# Side-chain swaps in a nanobody against a stress-response A/B barrel protein

The surface covered by this nanobody spans helices, strands and a loop of a stress-response A/B barrel domain-containing protein from Dikarya, and it mixes hydrophobic with polar and charged side chains. All structures and outcomes here are computed, and none has been confirmed by experiment.

Target sequence: MSILHIVMFQFKPSISTTQIHNICTNMLSLSQKCLHPESQQPYVKSYGGGKDTSPEGLQGGLTHAFISEFQSEEDRTYYLQRDPAHLAFVASLDGVVEQVRVMDFESGKF

Starting nanobody sequence: QVQLVESGGGLVQVGGSLRLSCVVSGSEYSYTTMGWYRQAPGKRREMVADILYDGGADYAGSVKGRFTISRDNAKKTSYLQMNNVKPEDTGVYYCRLKGWLSYWGQGTQVTVSS

The two are predicted to dock like this:
């Protein structure tokens, strides 16, 4: 059963628009750069990401959101704990992020 | 709020051993990498060891074979076992939590004396 993975960021005020664009591009690239340890094939599906445009004012300061999908808990565990592309991306965010929210769910499970 | 509190620093004789601990309080511990860094007077802060959430560890060349990093995820704690210490190991040791956000402790002093 697949797992949807939502990550939302607020960037620190010192981070330029160009830096934010590069970070977002790198986040999206993880779907191509993250390779399964046995098959060496992409295993993380991206449904895209972007800057918030909601008019409701309920963002809580978060400005960008990204949606990914794992086919299993095992894939998610590898992604979070071991995947060198993912770990390198997370390390590149040192000093960049003001706040983050993450939610994972299986569609239709309440 | 996330806080990292180091302990276990102090005076140790050359060739001796010391164990540092770092306890994380707050909600951002899971799936993080924990690290130990050190800074000698007048030097830049340098990586000593990192440990992944599942226990995979990496070490600076200067401490390989002498230091061991470990973690207890149930206690949200990282340990640095320092064996066969040398005068070069003197400095302030900082714990680091590396995730989507990064956090540092305030440091614990280790002084190696002859």
């Amino acid at each position: 059963m697949s797992i949807l993975h939502i990550v939302m960021f607020q960037f620190k005020p010192s981070i330029s628009t160009t830096q934010i664009h590069n970070i977002c591009t790198n986040m999206l690239s993880l779907s191509q750069k993250c390779l399964h340890p046995e098959s060496q094939q992409p295993y993380v599906k991206s449904y895209g990401g972007g800057k918030d445009t909601s008019p409701e004012g309920l963002q809580g300061g978060l400005t960008h959101a990204f949606i990914s999908e794992f086919q299993s808990e095992e894939d998610r565990t590898y992604y979070l704990q071991r995947d060198p592309a993912h770990l390198a991306f997370v390390a590149s965010l040192d000093g960049v992020v003001e706040q983050v929210r993450v939610m994972d769910f299986e569609s239709g499970k309440f | 709020q996330v806080q990292l509190v180091e302990s276990g620093g102090g005076l140790v004789q050359v060739g001796g051993s010391l164990r540092l601990s770092c306890v994380v309080s707050g909600s951002e511990y899971s799936y993080t990498t924990m690290g130990w860094y050190r800074q000698a007077p007048g030097k830049r802060r340098e990586m000593v060891a990192d440990i992944l959430y599942d226990g995979g560890a990496d070490y600076a060349g200067s401490v390989k074979g002498r230091f061991t990093i470990s973690r207890d995820n149930a206690k949200k704690t990282s340990y640095l076992q320092m064996n066969n210490v040398k005068p070069e190991d003197t400095g302030v040791y900082y714990c680091r939590l590396k995730g989507w956000l990064s956090y540092w402790g305030q440091g614990t002093q280790v002084t190696v004396s002859s």

Numbering runs sequentially along each chain and follows no antibody convention. CDR1 to CDR3 are the nanobody's binding loops. Each mutant is made from the incumbent, the best design so far, and compared with it.

## 1. Tyr53 to Pro, Asp54 to His and Gly56 to Val

Built from the starting design, this triple CDR2 mutant is predicted to be the stronger binder and becomes the incumbent. Pro53 keeps the tyrosine's contact with target Gln81 and adds Leu87. His54 gives up a salt bridge to target Arg82, but still rests against it and hydrogen-bonds to the Gln81 backbone. Val56 has no lasting contact, where glycine grazed Arg82.

Elsewhere, the backbone of binder Ser30 gains a hydrogen bond to Gln81, while binder Leu52 and Trp100 lose target Arg82 and Val7, respectively. This comparison cannot assign the gain to any one swap.

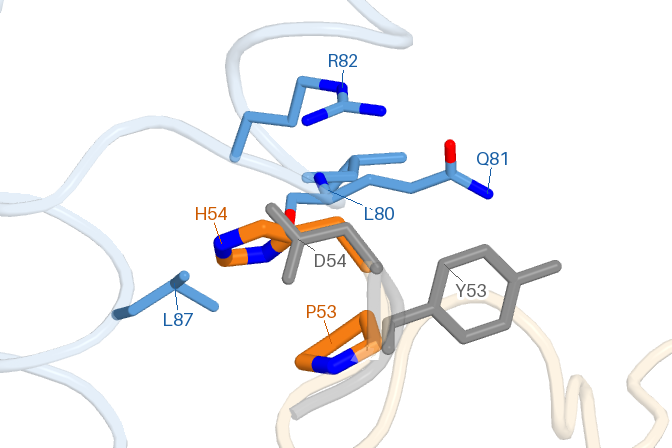
Asp54 to His and Tyr53 to Pro, with the old binder laid onto the new pose, showing old side chains in gray, new ones in orange and target Leu80, Gln81, Arg82 and Leu87 in blue. Only one of the repeated predictions is pictured each time, with dashes for its possible hydrogen bonds; a bond that most other predictions lack is treated as absent in the text.

## 2. Lys98 to Arg

For Lys98 to Arg in CDR3, predicted binding is up, and the swap is kept. The lysine has no persistent partner, whereas the arginine just reaches target Asp94. Its broad, positively charged guanidinium group may suit that carboxylate, although so light a contact is thin evidence.

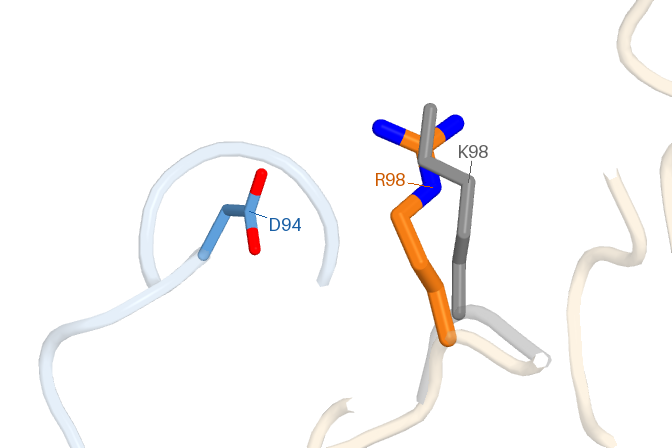
Lys98 to Arg, shown with target Asp94.

## 3. Leu52 to Tyr

The Leu52 to Tyr mutant, set against the incumbent, is a weaker binder in the model and is dropped. Either side chain at this CDR2 position only brushes target Leu87, so the contacts do not explain the loss.

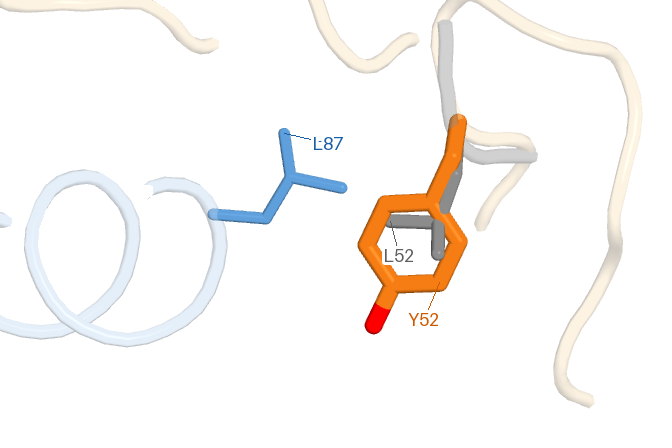
Leu52 to Tyr, shown with target Leu87.

## 4. Arg96 to Lys

With Arg96 to Lys on the binder, computed affinity increases, and this mutant becomes the incumbent. Both residues form a salt bridge from CDR3 to target Asp94. The difference appears at binder Arg98, which now settles against target Ala91 and Asp94. The slimmer lysine may leave that neighbour more room while preserving the charge pair.

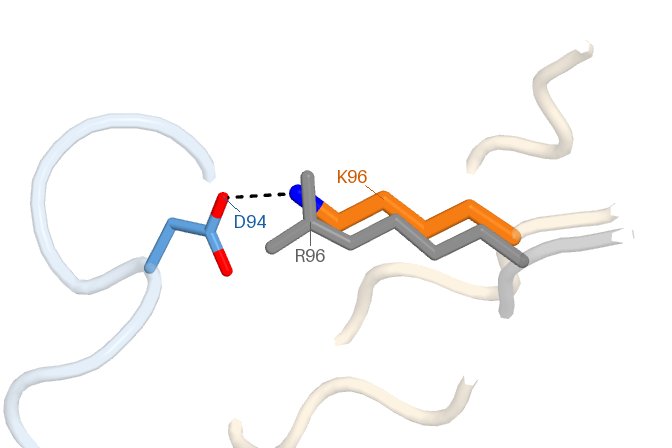
Arg96 to Lys, shown with target Asp94.

## 5. Trp100 to Gly

Modelled with the target, the Trp100 to Gly mutant is seemingly a far weaker binder and is discarded. In the incumbent, this CDR3 tryptophan lies among target Val7, Phe9 and Val100 from the strands and Met27, Phe89, Val90 and Leu93 from the helices. With glycine, the nanobody cannot be placed reliably. The large indole ring probably anchors the complex by filling this hydrophobic pocket.

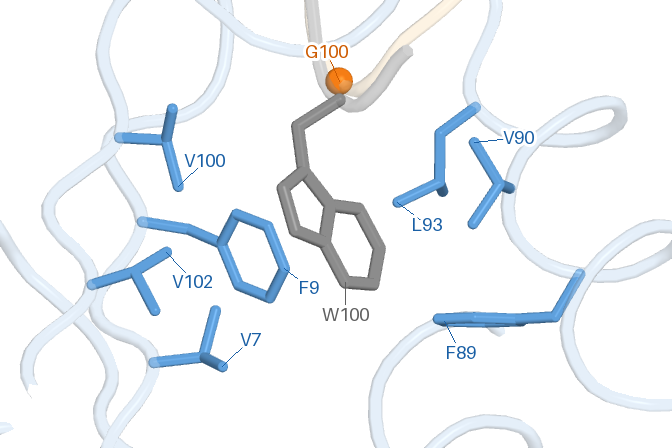
Trp100 to Gly, laid onto the earlier design's pose, with target Val7, Phe9, Phe89, Val90, Leu93, Val100 and Val102.

## 6. Tyr31 to Asp

Made from the incumbent, the Tyr31 to Asp mutant is predicted to be much the weaker binder, so tyrosine stays. This CDR1 residue lies against target Leu80 and Gln81, and aspartate retains only Leu80. The likely cost comes from losing a broad aromatic surface and putting a charge beside a hydrophobic side chain.

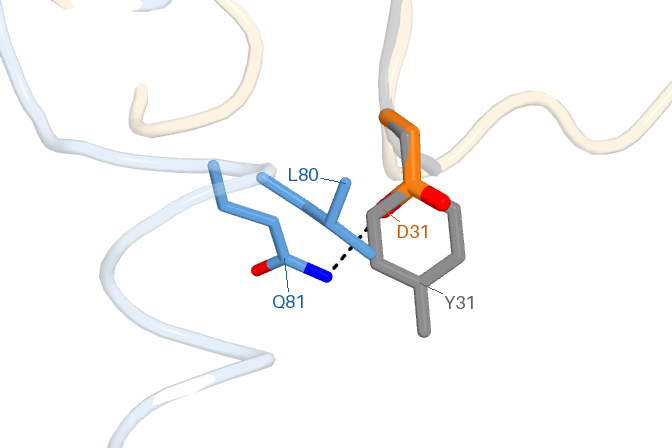
Tyr31 to Asp, shown with target Leu80 and Gln81.

## 7. Ser102 to Leu

For Ser102 to Leu in CDR3, expected binding is sharply down, and the swap is rejected. Serine hydrogen-bonds to target Asp94, whereas leucine can only lean on it. Binder Arg98 gains a salt bridge to Asp94 and a contact with target Val90, but these do not compensate. Replacing a hydroxyl with hydrocarbon beside a carboxylate is plausibly the penalty.

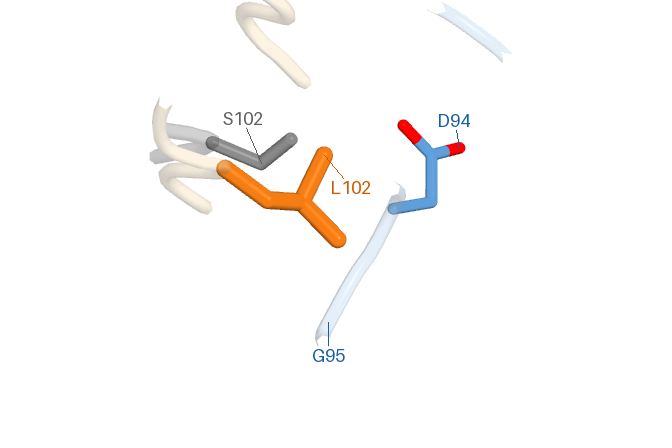
Ser102 to Leu, shown with target Asp94 and Gly95.

## 8. Thr32 to Val

Compared with the incumbent, the Thr32 to Val mutant is a stronger predicted binder and is carried forward. Neither residue makes sustained contact with the target, which leaves the gain unexplained by the interface. Valine has a methyl in place of threonine's hydroxyl and might act indirectly on the shape of CDR1.

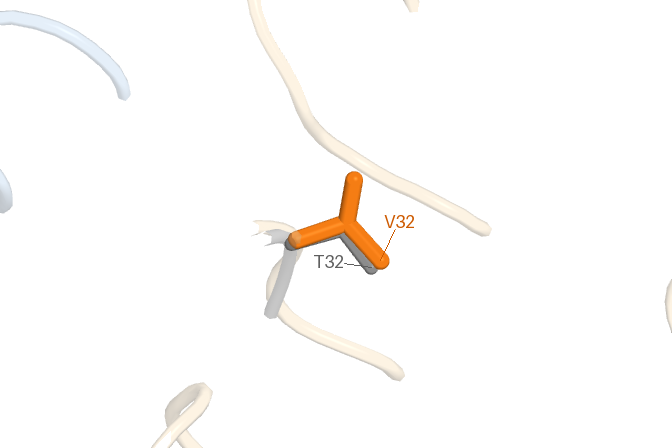
Thr32 to Val, with no target residue near enough to be drawn.

## 9. Ser102 to Lys

With Ser102 to Lys, modelled affinity falls far below the incumbent's, and serine is retained. Lysine touches target Asp94 and hydrogen-bonds to the backbone of target Val90, but the hydrogen bond to Asp94 is gone. Binder Arg98 also loses its packing against target Ala91 and Asp94. Another long, positive side chain may crowd this spot, despite the acidic partner nearby.

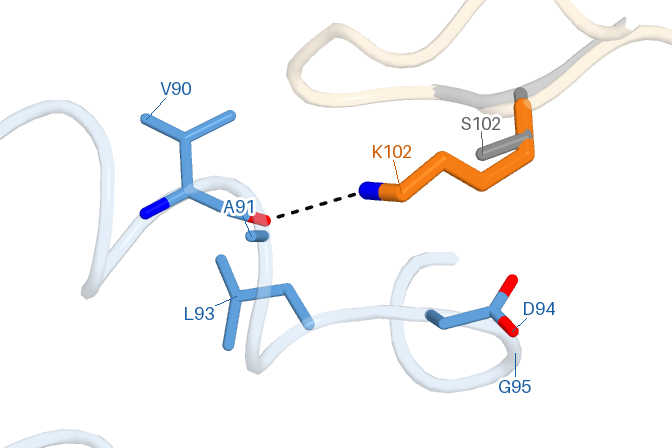
Ser102 to Lys, shown with target Val90, Ala91, Leu93, Asp94 and Gly95.

## 10. Gly99 to Ser

In the modelled complex, the Gly99 to Ser mutant seems about the same as a binder, so the incumbent stands. Both residues skim target Val90 from CDR3. Binder Trp100 loses its contact with target Val7, apparently at little cost.

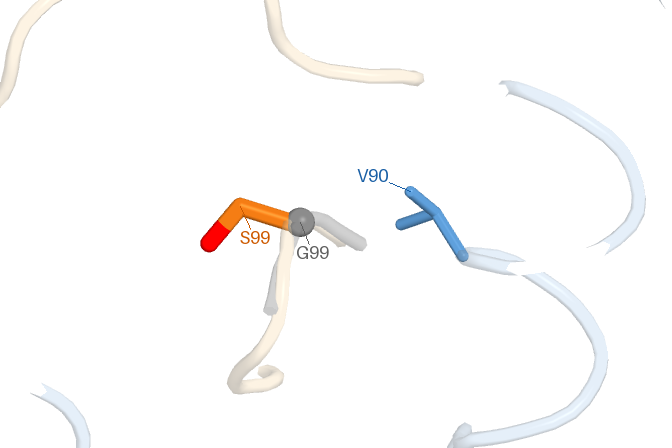
Gly99 to Ser, shown with target Val90.

## 11. Leu101 to Phe

Derived from the incumbent, the Leu101 to Phe mutant is computed to be by far the weaker binder and is set aside. Leucine in CDR3 fits against target Val97 and Val100. Phenylalanine keeps Val97 but trades Val100 for Glu98, and binder Trp100 loses target Met27. The rigid ring may fit poorly here and disturb the adjacent tryptophan, which suggests that hydrophobicity alone is insufficient.

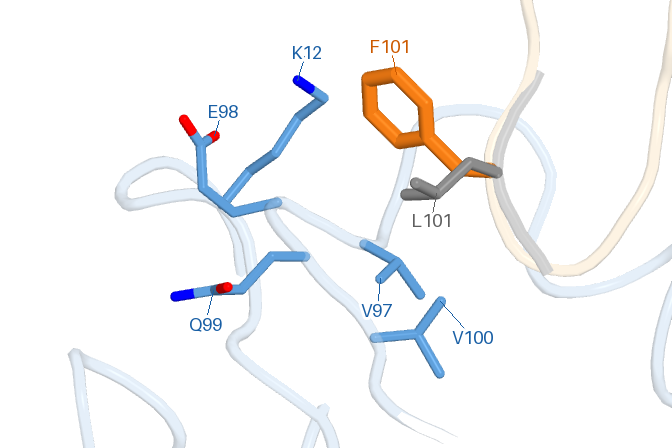
Leu101 to Phe, shown with target Lys12, Val97, Glu98, Gln99 and Val100.

## 12. Gly99 to Ile

For Gly99 to Ile, predicted binding is steeply down, and glycine stays. Contact with target Val90 remains marginal, and binder Leu101 even gains target Gln99, so the contacts do not account for the drop. Since serine is tolerated, a bulky, β-branched residue may strain the loop beside binder Trp100.

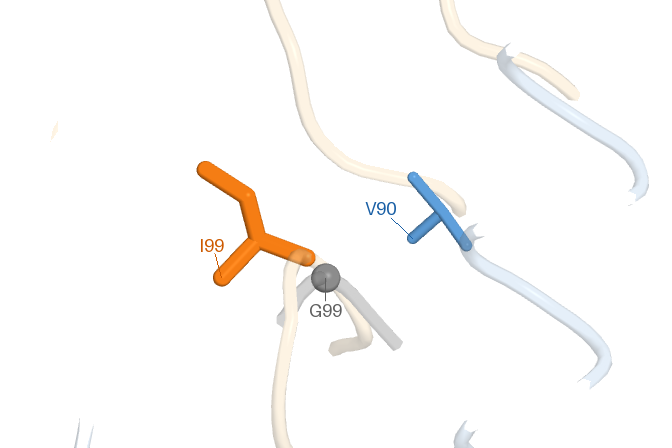
Gly99 to Ile, shown with target Val90.

## 13. Pro53 to His, His54 to Tyr and Trp100 to Val

This triple mutant, set against the incumbent, is expected to be a far weaker binder and is not kept. In the incumbent, the CDR2 pair covers target Gln81, Arg82 and Leu87, while Trp100 fills its pocket and also meets target His86. The mutant yields no dependable arrangement of the complex. Valine is probably too small for the pocket, but its effect cannot be separated from the CDR2 swaps.

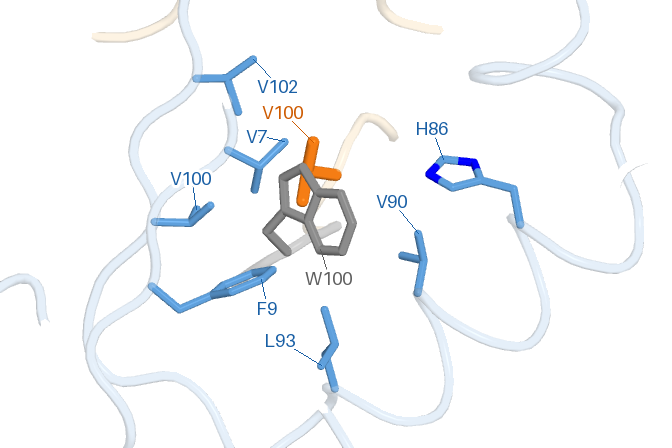
Trp100 to Val, shown with target Val7, Phe9, His86, Val90, Leu93, Val100 and Val102.

## 14. Tyr31 to Arg

With Tyr31 to Arg on the binder, predicted affinity decreases greatly, and the incumbent is unchanged. Tyrosine rests on target Leu80 and Gln81, whereas the mutant's placement is too uncertain to assign contacts. Both a negative and a positive replacement fare badly, suggesting that this patch prefers a neutral aromatic side chain.

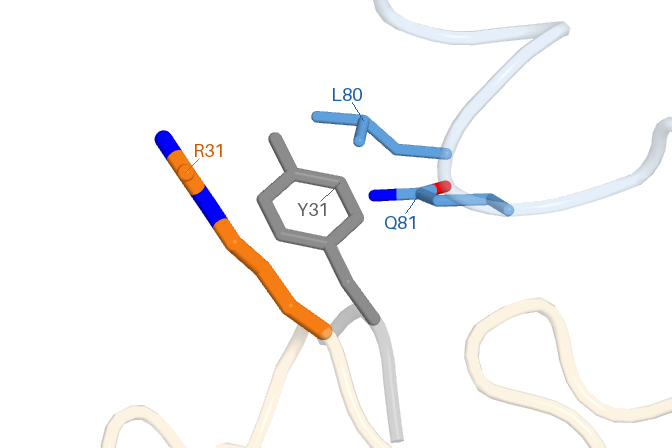
Tyr31 to Arg, shown with target Leu80 and Gln81.

## 15. His54 to Trp, Arg98 to Trp and Trp100 to Leu

Modelled with the target, this mutant appears to be a much weaker binder and is discarded. The swaps replace the histidine at target Gln81 and Arg82, the arginine at target Ala91 and Asp94, and the tryptophan in the pocket. No trustworthy binding geometry emerges. The result is consistent with a need for Trp100, although any of the swaps could contribute.

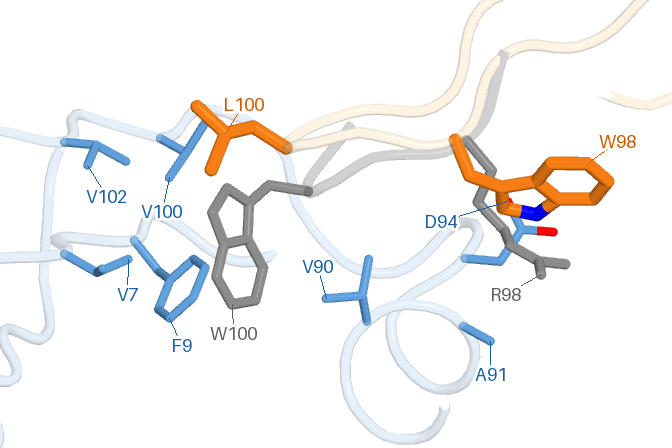
Trp100 to Leu and Arg98 to Trp, laid onto the earlier design's pose, with target Val7, Phe9, Val90, Ala91, Asp94, Val100 and Val102.

## 16. His54 to Asp

Built from the incumbent, the His54 to Asp mutant is the weaker predicted binder, so histidine remains. Restoring the starting residue recovers the salt bridge to target Arg82 but forfeits the hydrogen bond to the target's Gln81 backbone. This swap isolates position 54 and suggests that, in this background, histidine's hydrogen bond is worth more than the charge pair.

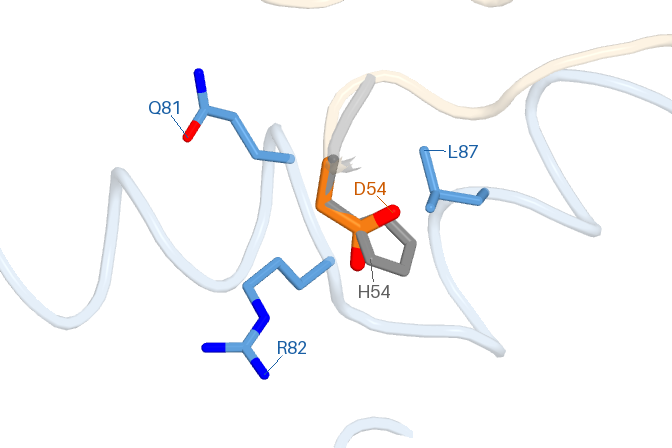
His54 to Asp, shown with target Gln81, Arg82 and Leu87.

## The resulting design

The best design overall is mutant 8, which carries Thr32 to Val, Tyr53 to Pro, Asp54 to His, Gly56 to Val, Arg96 to Lys and Lys98 to Arg. It is predicted to bind far better than the starting nanobody, and its interface is modelled with confidence.

Final sequence: QVQLVESGGGLVQVGGSLRLSCVVSGSEYSYVTMGWYRQAPGKRREMVADILPHGVADYAGSVKGRFTISRDNAKKTSYLQMNNVKPEDTGVYYCKLRGWLSYWGQGTQVTVSS

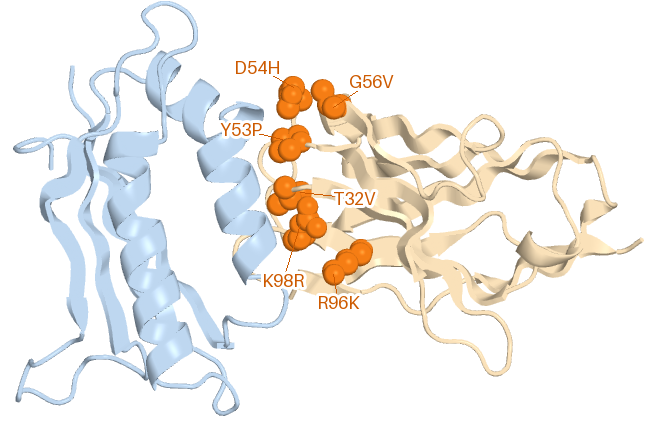
The whole final complex, with the target in pale blue, the binder in pale orange and side chains that differ from the start as orange spheres.

## What this target wants from a binder

The predictions favor a tryptophan at binder position 100, filling the hydrophobic pocket between the target's helices and strands. Beside it, they favor leucine at 101, against target Val97 and Val100, and a small residue at 99. Around target Asp94, the preferred binder arrangement is a salt bridge from Lys96, packing from Arg98 and a hydrogen bond from the short Ser102.

At the target's helical patch of Leu80, Gln81, Arg82 and Leu87, the models favor the binder's aromatic Tyr31 and hydrogen-bonding His54. Binder Pro53 and the Ser30 backbone also make contact there, although their individual value is untested. Valine is preferred to threonine at binder position 32 despite having no steady contact.

On the binder, the predictions argue against shrinking Trp100, putting a charge at 31, or introducing tyrosine at 52, aspartate at 54, isoleucine at 99, phenylalanine at 101 or a long side chain at 102. At both 54 and 102, they favor keeping the existing hydrogen bond even over a swap that brings a new salt bridge to the interface.